The binder covers a patch of helix and the neighbouring strands on a restriction endonuclease type IV Mrr domain-containing protein from unclassified Acidobacteriota. It is a nanobody of 121 residues.

Target sequence: MLTAAVIGTYGEVHATAWLRANGWRCYRNTQLPGATDIEAAAGTRSLLVQVKTAIWPNFPASLSGEEKRSIVARANRNQKEAWLAQLQINREGALVGSITWTKLN

Starting nanobody: QVQLVESGGGSVQAGGSLRLSCAASGVSSSISDVGWFRQAPGKQREFVAAINLSVGIKYYADSVKGRFTITRDNAKNTMYLQMDSLKPEDTAVYYCNADSGGYSYNEGGYWGQGTQVTVSS

Folding the sequences together gives this model.
């Protein structure tokens, strides 16, 4: 049975895998509640990424207003891009479809 | 302290195969991913393949998908990179990596000393 924590972990791993496969250097933030899930860089671009994951056929949540304001403020302060990654997994943890990437700032 | 030792590099003609090994010691629960990167002369180090240790997902750079396979033998604390259908552009020093969760990119975690792979046409 997949818990909310395990579902979130699968989502973060899928997003990290996509970023690394596409040339981004990145780290998952596993330590700080409320912090950005992933930080990534390539060339002169730096990203803060928040990940939202659901089990298909449920849709991943959007960011709350507070979550969006928080990541955007942090990104702007540090001259980074803020992004939301939304994705679905099946019950085995495999990616269903593709990741939806939305720039937030 | 984590120590990583690569082996299995060498020279092979295009279309050939090699299998790299990475023996790990001192691996702790703080390691999130294990995998392989490579660096060709005059280029930045680039991602090749990795396994996430918490959920077991394997992932690959687009340039190697379908040709390279990463596996891990948990009992021996060793991971492998099977490299098939090798091309001259695969020529590089290959590094194994144990990534510690946190705030470091490209320089985070632990790295082996590297093993040379040379693919001649």
């Amino acid at each position: 049975m997949l818990t909310a924590a395990v579902i979130g972990t699968y989502g973060e791993v899928h997003a990290t895998a996509w970023l690394r496969a596409n040339g981004w250097r990145c780290y998952r933030n596993t330590q700080l509640p409320g912090a950005t899930d992933i930080e990534a860089a390539a060339g002169t671009r730096s990203l803060l990424v928040q990940v939202k994951t659901a089990i298909w056929p449920n849709f991943p949540a959007s960011l709350s207003g507070e979550e969006k304001r928080s990541i955007v403020a942090r990104a702007n302060r540090n001259q980074k891009e803020a992004w939301l990654a939304q994705l679905q997994i099946n019950r085995e943890g495999a990616l269903v479809g593709s990741i939806t990437w939305t720039k937030l700032n | 302290q984590v120590q990583l030792v690569e082996s299995g590099g060498g020279s092979v003609q295009a279309g050939g195969s090699l299998r790299l090994s990475c023996a790990a010691s001192g691996v702790s629960s703080s390691i999130s991913d294990v995998g392989w990167f490579r660096q060709a002369p005059g280029k930045q180090r680039e991602f090749v393949a990795a396994i996430n240790l918490s959920v077991g997902i394997k992932y690959y750079a687009d340039s190697v998908k379908g040709r390279f396979t990463i596996t891990r033998d948990n009992a021996k604390n060793t991971m492998y990179l099977q490299m098939d259908s090798l091309k001259p552009e695969d020529t590089a020093v290959y590094y194994c990596n144990a990534d510690s969760g946190g705030y470091s990119y490209n320089e985070g975690g632990y790295w082996g000393q590297g093993t040379q792979v040379t693919v001649s046409s």

Every structure and outcome here is a computed prediction, with no experiment to confirm it. Numbering runs sequentially along each chain. Mutated residues belong to the binder, and the residues they touch belong to the target. Each variant is compared with the parent sequence, the best design so far.

Where does Tyr59Asp with Gly108Thr stand in predicted binding? Tyr59, in CDR2, rests on Ala17 and hydrogen-bonds to Arg20, while Gly108, in CDR3, has no lasting contact.

Result: Behind the parent sequence. The variant cannot be placed reliably. Losing the tyrosine's reach may matter, but the two mutations are not separated.

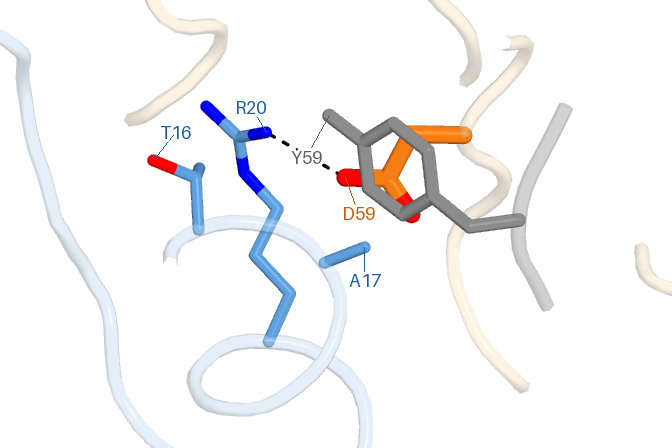
Tyr59Asp beside Thr16, Ala17 and Arg20, with the old side chain gray, the new one orange and target residues blue. In every panel, a dashed line is a polar contact in that particular model; the text counts only contacts that most of the models share.

Assume Tyr103Phe and Tyr105Gly are introduced in CDR3. Is binding predicted to drop? Tyr103 touches Leu32, and Tyr105 lies against Arg25, Tyr27 and Ala41, with a backbone hydrogen bond to Tyr27.

Result: No, it stays about level. Gly105 loses those contacts, and Phe103 meets Glu39, which perhaps compensates.

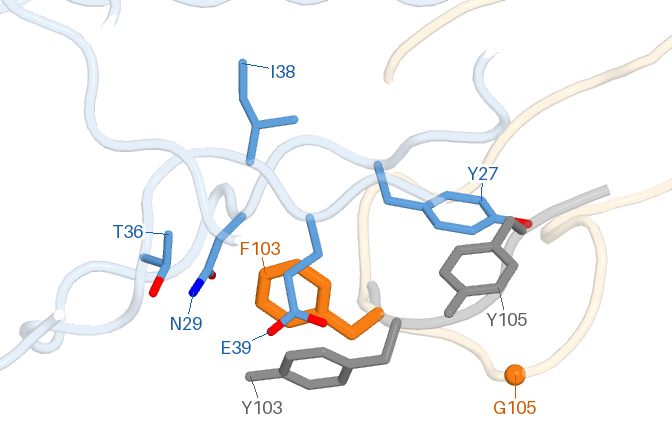
Tyr103Phe and Tyr105Gly near Tyr27, Ile38 and Glu39, with the old binder overlaid on the new pose.

Does Asp33Glu sacrifice predicted binding strength? Asp33, in CDR1, only grazes Arg20.

Result: Yes, and no dependable pose emerges. The charge is unchanged, so the extra length may fit poorly.

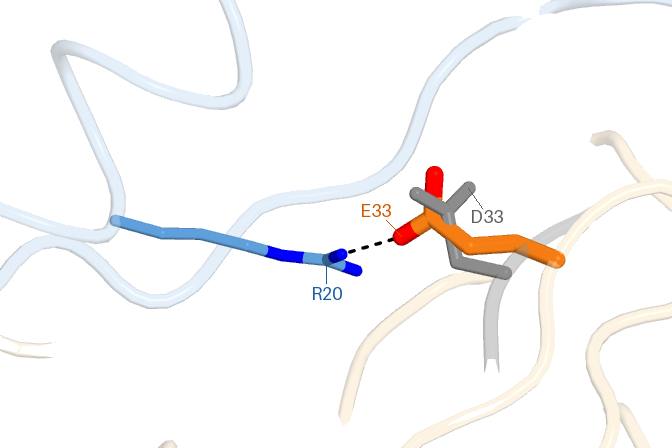
Asp33Glu beside Arg20.

Is the Gly102Ser and Asn106Arg variant predicted to bind more strongly or more weakly? In CDR3, Gly102 brushes Tyr27 and Arg28, and Asn106 brushes Arg25.

Result: Neither, it is about on par. The new residues hold no lasting contact and Tyr105 leaves Ala41, suggesting that these light touches contribute little.

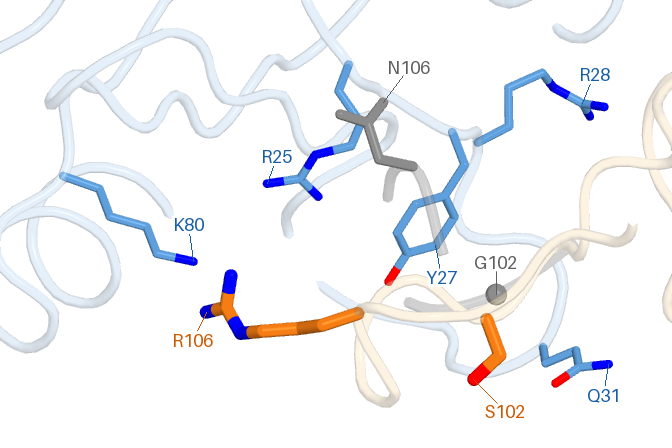
Gly102Ser and Asn106Arg near Arg25, Tyr27 and Arg28.

With Ser54Glu and Tyr105Trp, should we expect improvement? Ser54, in CDR2, grazes Thr9, while Tyr105 lies on Arg25, Tyr27 and Ala41.

Result: Yes, a large gain is expected, and this becomes the parent sequence. Glu54 rests on Thr9 and forms a salt bridge with Arg28, while Trp105 covers Arg25, Cys26, Tyr27 and Glu39. The charge pair and the broader ring could both help.

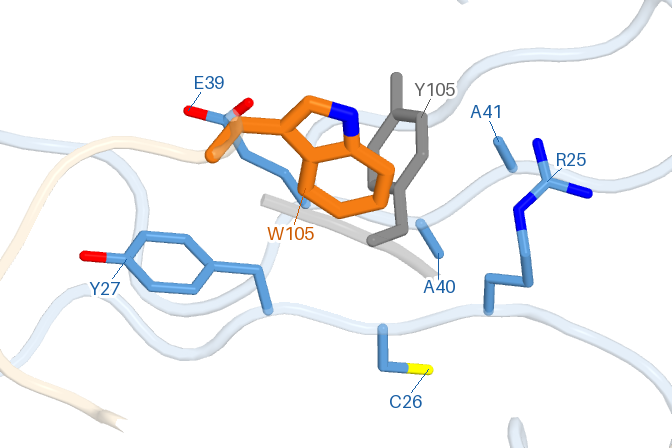
Tyr105Trp near Arg25, Cys26, Tyr27 and Glu39, with the old binder overlaid on the new pose.

How does Gly101Asn with Ser104Trp compare in modelled binding? These CDR3 residues make backbone hydrogen bonds, Gly101 to Thr30 and Ser104 to Tyr27.

Result: Level with the parent sequence. Asn101 skims Tyr27 and Arg28, and Trp104 skims Arg25 and Cys26. A new salt bridge from the binder's Asp33 to Arg20 may offset the lost bonds.

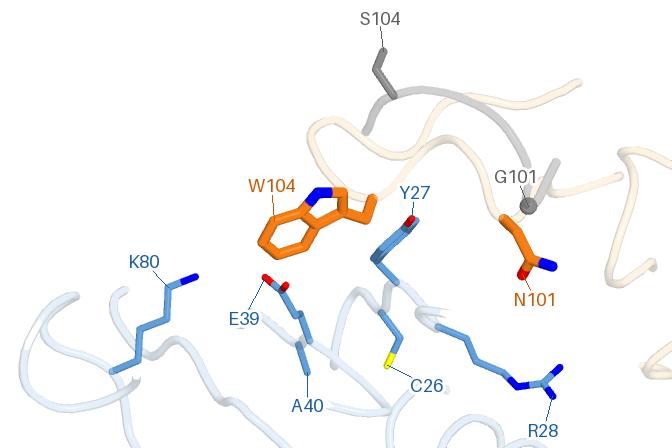
Gly101Asn and Ser104Trp near Cys26, Tyr27 and Arg28, with the old binder overlaid on the new pose.

Suppose Tyr59Lys is introduced. Is binding predicted to fall? Tyr59 lies against Ala17 and Arg20 and hydrogen-bonds to the arginine.

Result: Yes, steeply. Lys59 touches Ala17 and Ala21, and the binder shifts. CDR3 gains contacts with Arg28 and Thr30, but the binder's Phe47 leaves Arg20 and Glu54 leaves Thr9. This lone mutation suggests that the tyrosine anchors the pose, and a positive charge probably sits poorly beside Arg20.

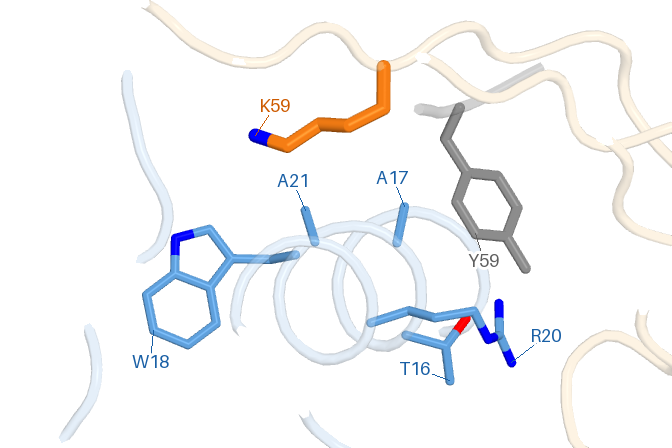
Tyr59Lys near Ala17, Arg20 and Ala21.

Do Asp99Glu and Gly101Asn cost predicted strength? Asp99, in CDR3, forms a salt bridge with Arg20, and Gly101 makes its backbone bond to Thr30.

Result: No, predicted strength improves, and both are carried forward. Glu99 only grazes Arg20 and Asn101 brushes Tyr27, Arg28 and Thr30, but the binder's Asn97 now hydrogen-bonds to Arg20. That bond may help, though the contacts do not fully explain the gain.

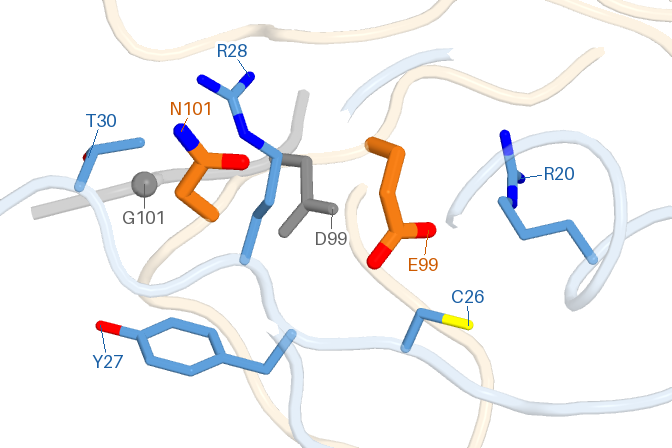
Asp99Glu and Gly101Asn near Arg20, Arg28 and Thr30.

Is Tyr59Phe with Asn101Phe a stronger or weaker binder in the prediction? Tyr59 holds Ala17 and Arg20, and Asn101 lightly touches Tyr27, Arg28 and Thr30.

Result: Much weaker. Phe59 lies on Val13, His14 and Ala17, away from Arg20, and Phe101 rests on Thr30. The missing hydroxyl is a plausible cause, though Phe101 may share the blame.

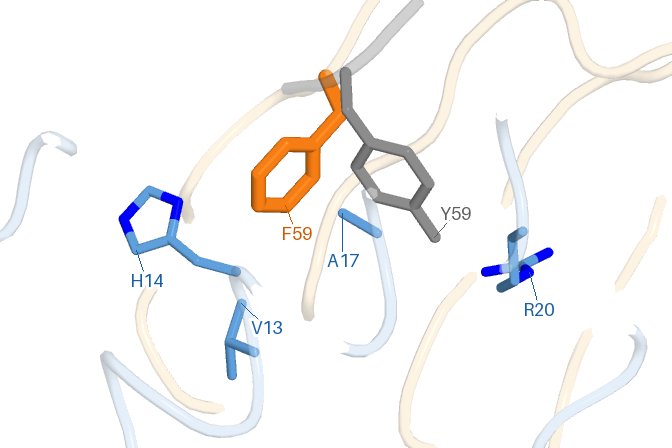
Tyr59Phe near Val13, His14, Ala17 and Arg20.

If we introduce Asn52Val and Ile57Pro in CDR2, should we expect improvement? Asn52 touches Val13, and Ile57 nestles among Tyr10, Val13 and His14.

Result: No, expect a sharp decline, with no trustworthy pose. Proline may distort the backbone, and valine removes a polar group, so either could unsettle the loop.

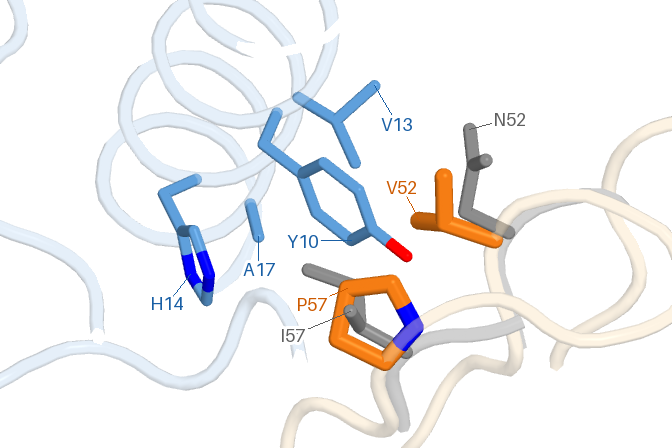
Asn52Val and Ile57Pro near Tyr10, Val13 and His14, with the variant overlaid on the earlier pose.

Where does Glu54Gln with Trp105Tyr stand in predicted binding? Glu54 touches Thr9 and pairs with Arg28, while Trp105 currently covers Tyr27, Glu39 and Ala40.

Result: Behind the parent sequence. Neutral Gln54 keeps Thr9 but loses the salt bridge, and the smaller Tyr105 reaches only Tyr27. Either loss could account for the decline.

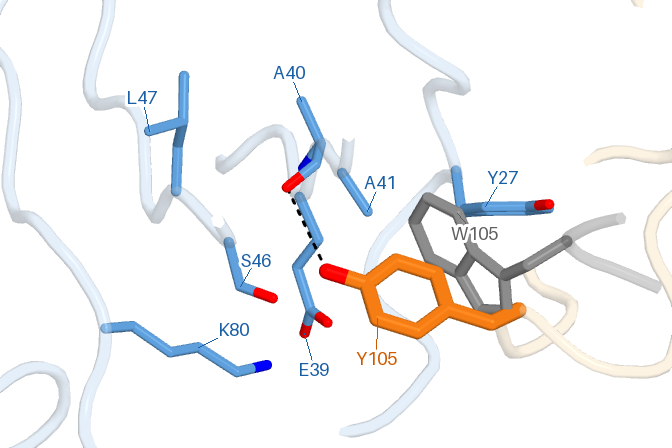
Trp105Tyr near Tyr27, Glu39 and Ala40.

Assume Tyr59His and Gly102Asn are introduced. Is binding predicted to drop? Tyr59 holds Ala17 and Arg20, and Gly102 grazes Tyr27.

Result: Yes, by a wide margin. His59 keeps Ala17 but hydrogen-bonds to His14 instead of Arg20, Asn102 brushes Gln31, and the binder's Ile57 leaves Val13. Histidine may be too short to replace tyrosine, although it is not tested alone.

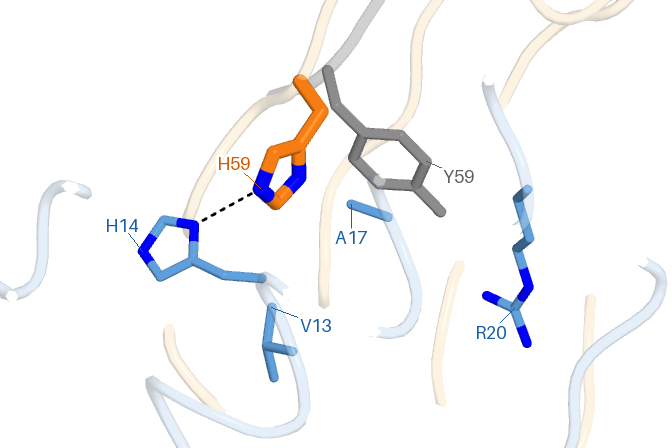
Tyr59His near Val13, His14, Ala17 and Arg20.

Do Ile57Asn and Tyr59Lys sacrifice modelled strength? Between them, Ile57 and Tyr59 cover Tyr10, Val13, His14, Ala17 and Arg20 along the helix.

Result: Yes, a great deal, and the pose is uncertain. Lys59 already fares badly alone, so any added cost of a polar residue at 57 is unknown.

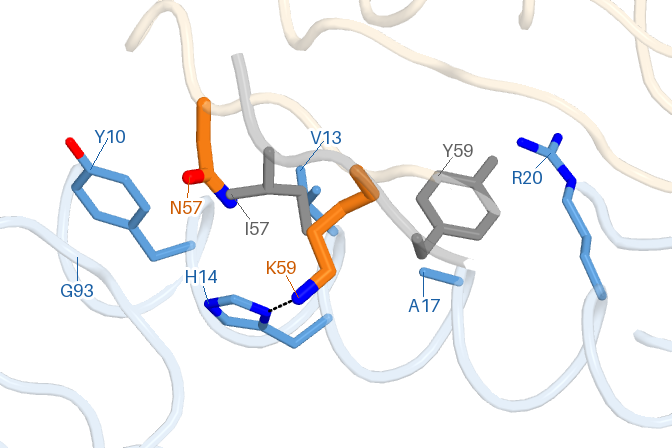
Ile57Asn and Tyr59Lys near Tyr10, Val13, His14 and Arg20.

Is the Glu99Asp and Ser104Ala variant predicted to be stronger or weaker? Glu99 grazes Arg20, and Ser104 now has no lasting contact.

Result: Weaker. Asp99 regains its salt bridge with Arg20, but the binder's Asn97 loses its hydrogen bond there, and Ala104 makes no stable contact. The arrangement around Arg20 may matter more than one charge pair, though Ala104 could also contribute.

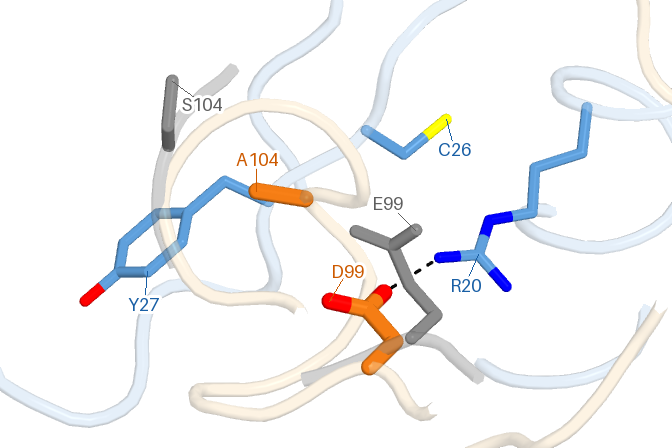
Glu99Asp and Ser104Ala near Arg20, Cys26 and Tyr27.

If we introduce Ser104Trp alone, should we expect improvement? Ser104 has no regular partner on the target.

Result: Yes, a large gain is predicted, giving a new parent sequence. Trp104 spreads over Arg25, Cys26, Tyr27, Glu39, Ala40 and Ala41, while Trp105 leaves Tyr27 and Ala40. The binder's Asn101 settles on Arg28 and Thr30, and Gly102 bonds backbone to backbone with Arg28. The broad ring probably seats the loop on the strands. The earlier Trp104 variant, which brings no gain, differs only in having Asp99, so the benefit appears to depend on Glu99.

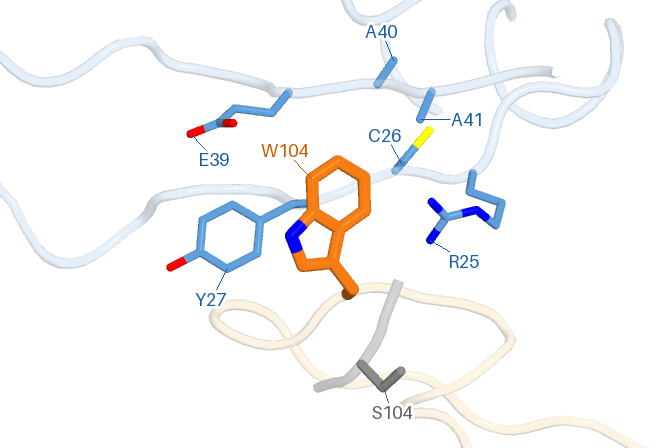
Ser104Trp near Arg25, Tyr27, Glu39 and Ala41, with the old binder overlaid on the new pose.

How does Asn52Ser with Trp104Gly compare in predicted binding? Asn52 touches Val13, and Trp104 spans both strand segments.

Result: Far behind the parent sequence. Gly104 loses the strands, Ser52 only skims Val13, and the binder shifts. Its Asp33 and Glu99 engage Arg20 and Tyr59 reaches His14, but Phe37 and Phe47 leave Arg20 and Ile57 leaves Val13. Removing the ring is the likely main cause, though Ser52 may add to it.

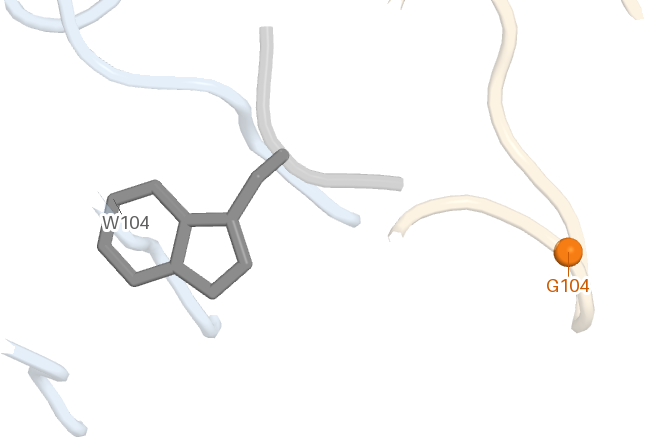
Trp104Gly, with the old binder overlaid on the new pose and no target residue near enough to draw.

Suppose Ala50Val and Tyr59Glu are introduced. Is binding predicted to fall? Ala50, in CDR2, grazes Arg20, while Tyr59 rests on Ala17 and bonds to Arg20.

Result: Yes, heavily, with no reliable placement. A negative charge does not seem to replace the tyrosine, though the bulkier valine might also crowd the site.

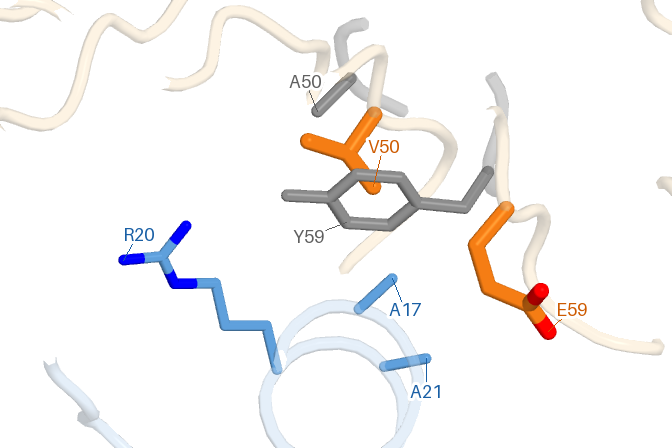
Ala50Val and Tyr59Glu near Ala17, Arg20 and Ala21.

The best design carries Ser54Glu, Asp99Glu, Gly101Asn, Ser104Trp and Tyr105Trp. It is predicted to bind far better than the start, and its interface is modelled with confidence.

Final nanobody: QVQLVESGGGSVQAGGSLRLSCAASGVSSSISDVGWFRQAPGKQREFVAAINLEVGIKYYADSVKGRFTITRDNAKNTMYLQMDSLKPEDTAVYYCNAESNGYWWNEGGYWGQGTQVTVSS

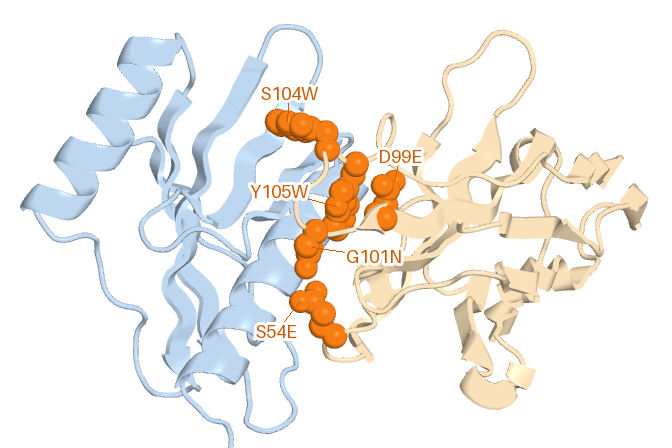
The final complex, with the target pale blue, the binder pale orange and the changed side chains as orange spheres.

What does this target want from a binder? The predictions favor surrounding its Arg20 with aromatic and polar partners: framework Phe37 and Phe47, hydrogen bonds from Tyr59 and Asn97, and Glu99, which forms a salt bridge in the final model. Further along the helix, they favor keeping Asn52 and the hydrophobic Val55 and Ile57 against the Tyr10, Val13 and His14 patch. Acidic Glu54 and Glu107 pair with the target's Arg28 and Arg25.

On the strands, they favor a broad ring at binder position 104, supported by Glu99. Trp105 ends up against Thr16, Arg20, Cys26 and Arg28, Asn101 rests on Arg28 and Thr30, and the backbones of Gly102 and Trp105 bond to the target's backbone.

Above all, the predictions argue against replacing Tyr59, since every variant that does so falls behind. They also disfavor lengthening Asp33 and, on the evidence of paired mutations, stripping the ring from 104, putting proline or a polar residue at 57, or neutralising Glu54 while shrinking Trp105.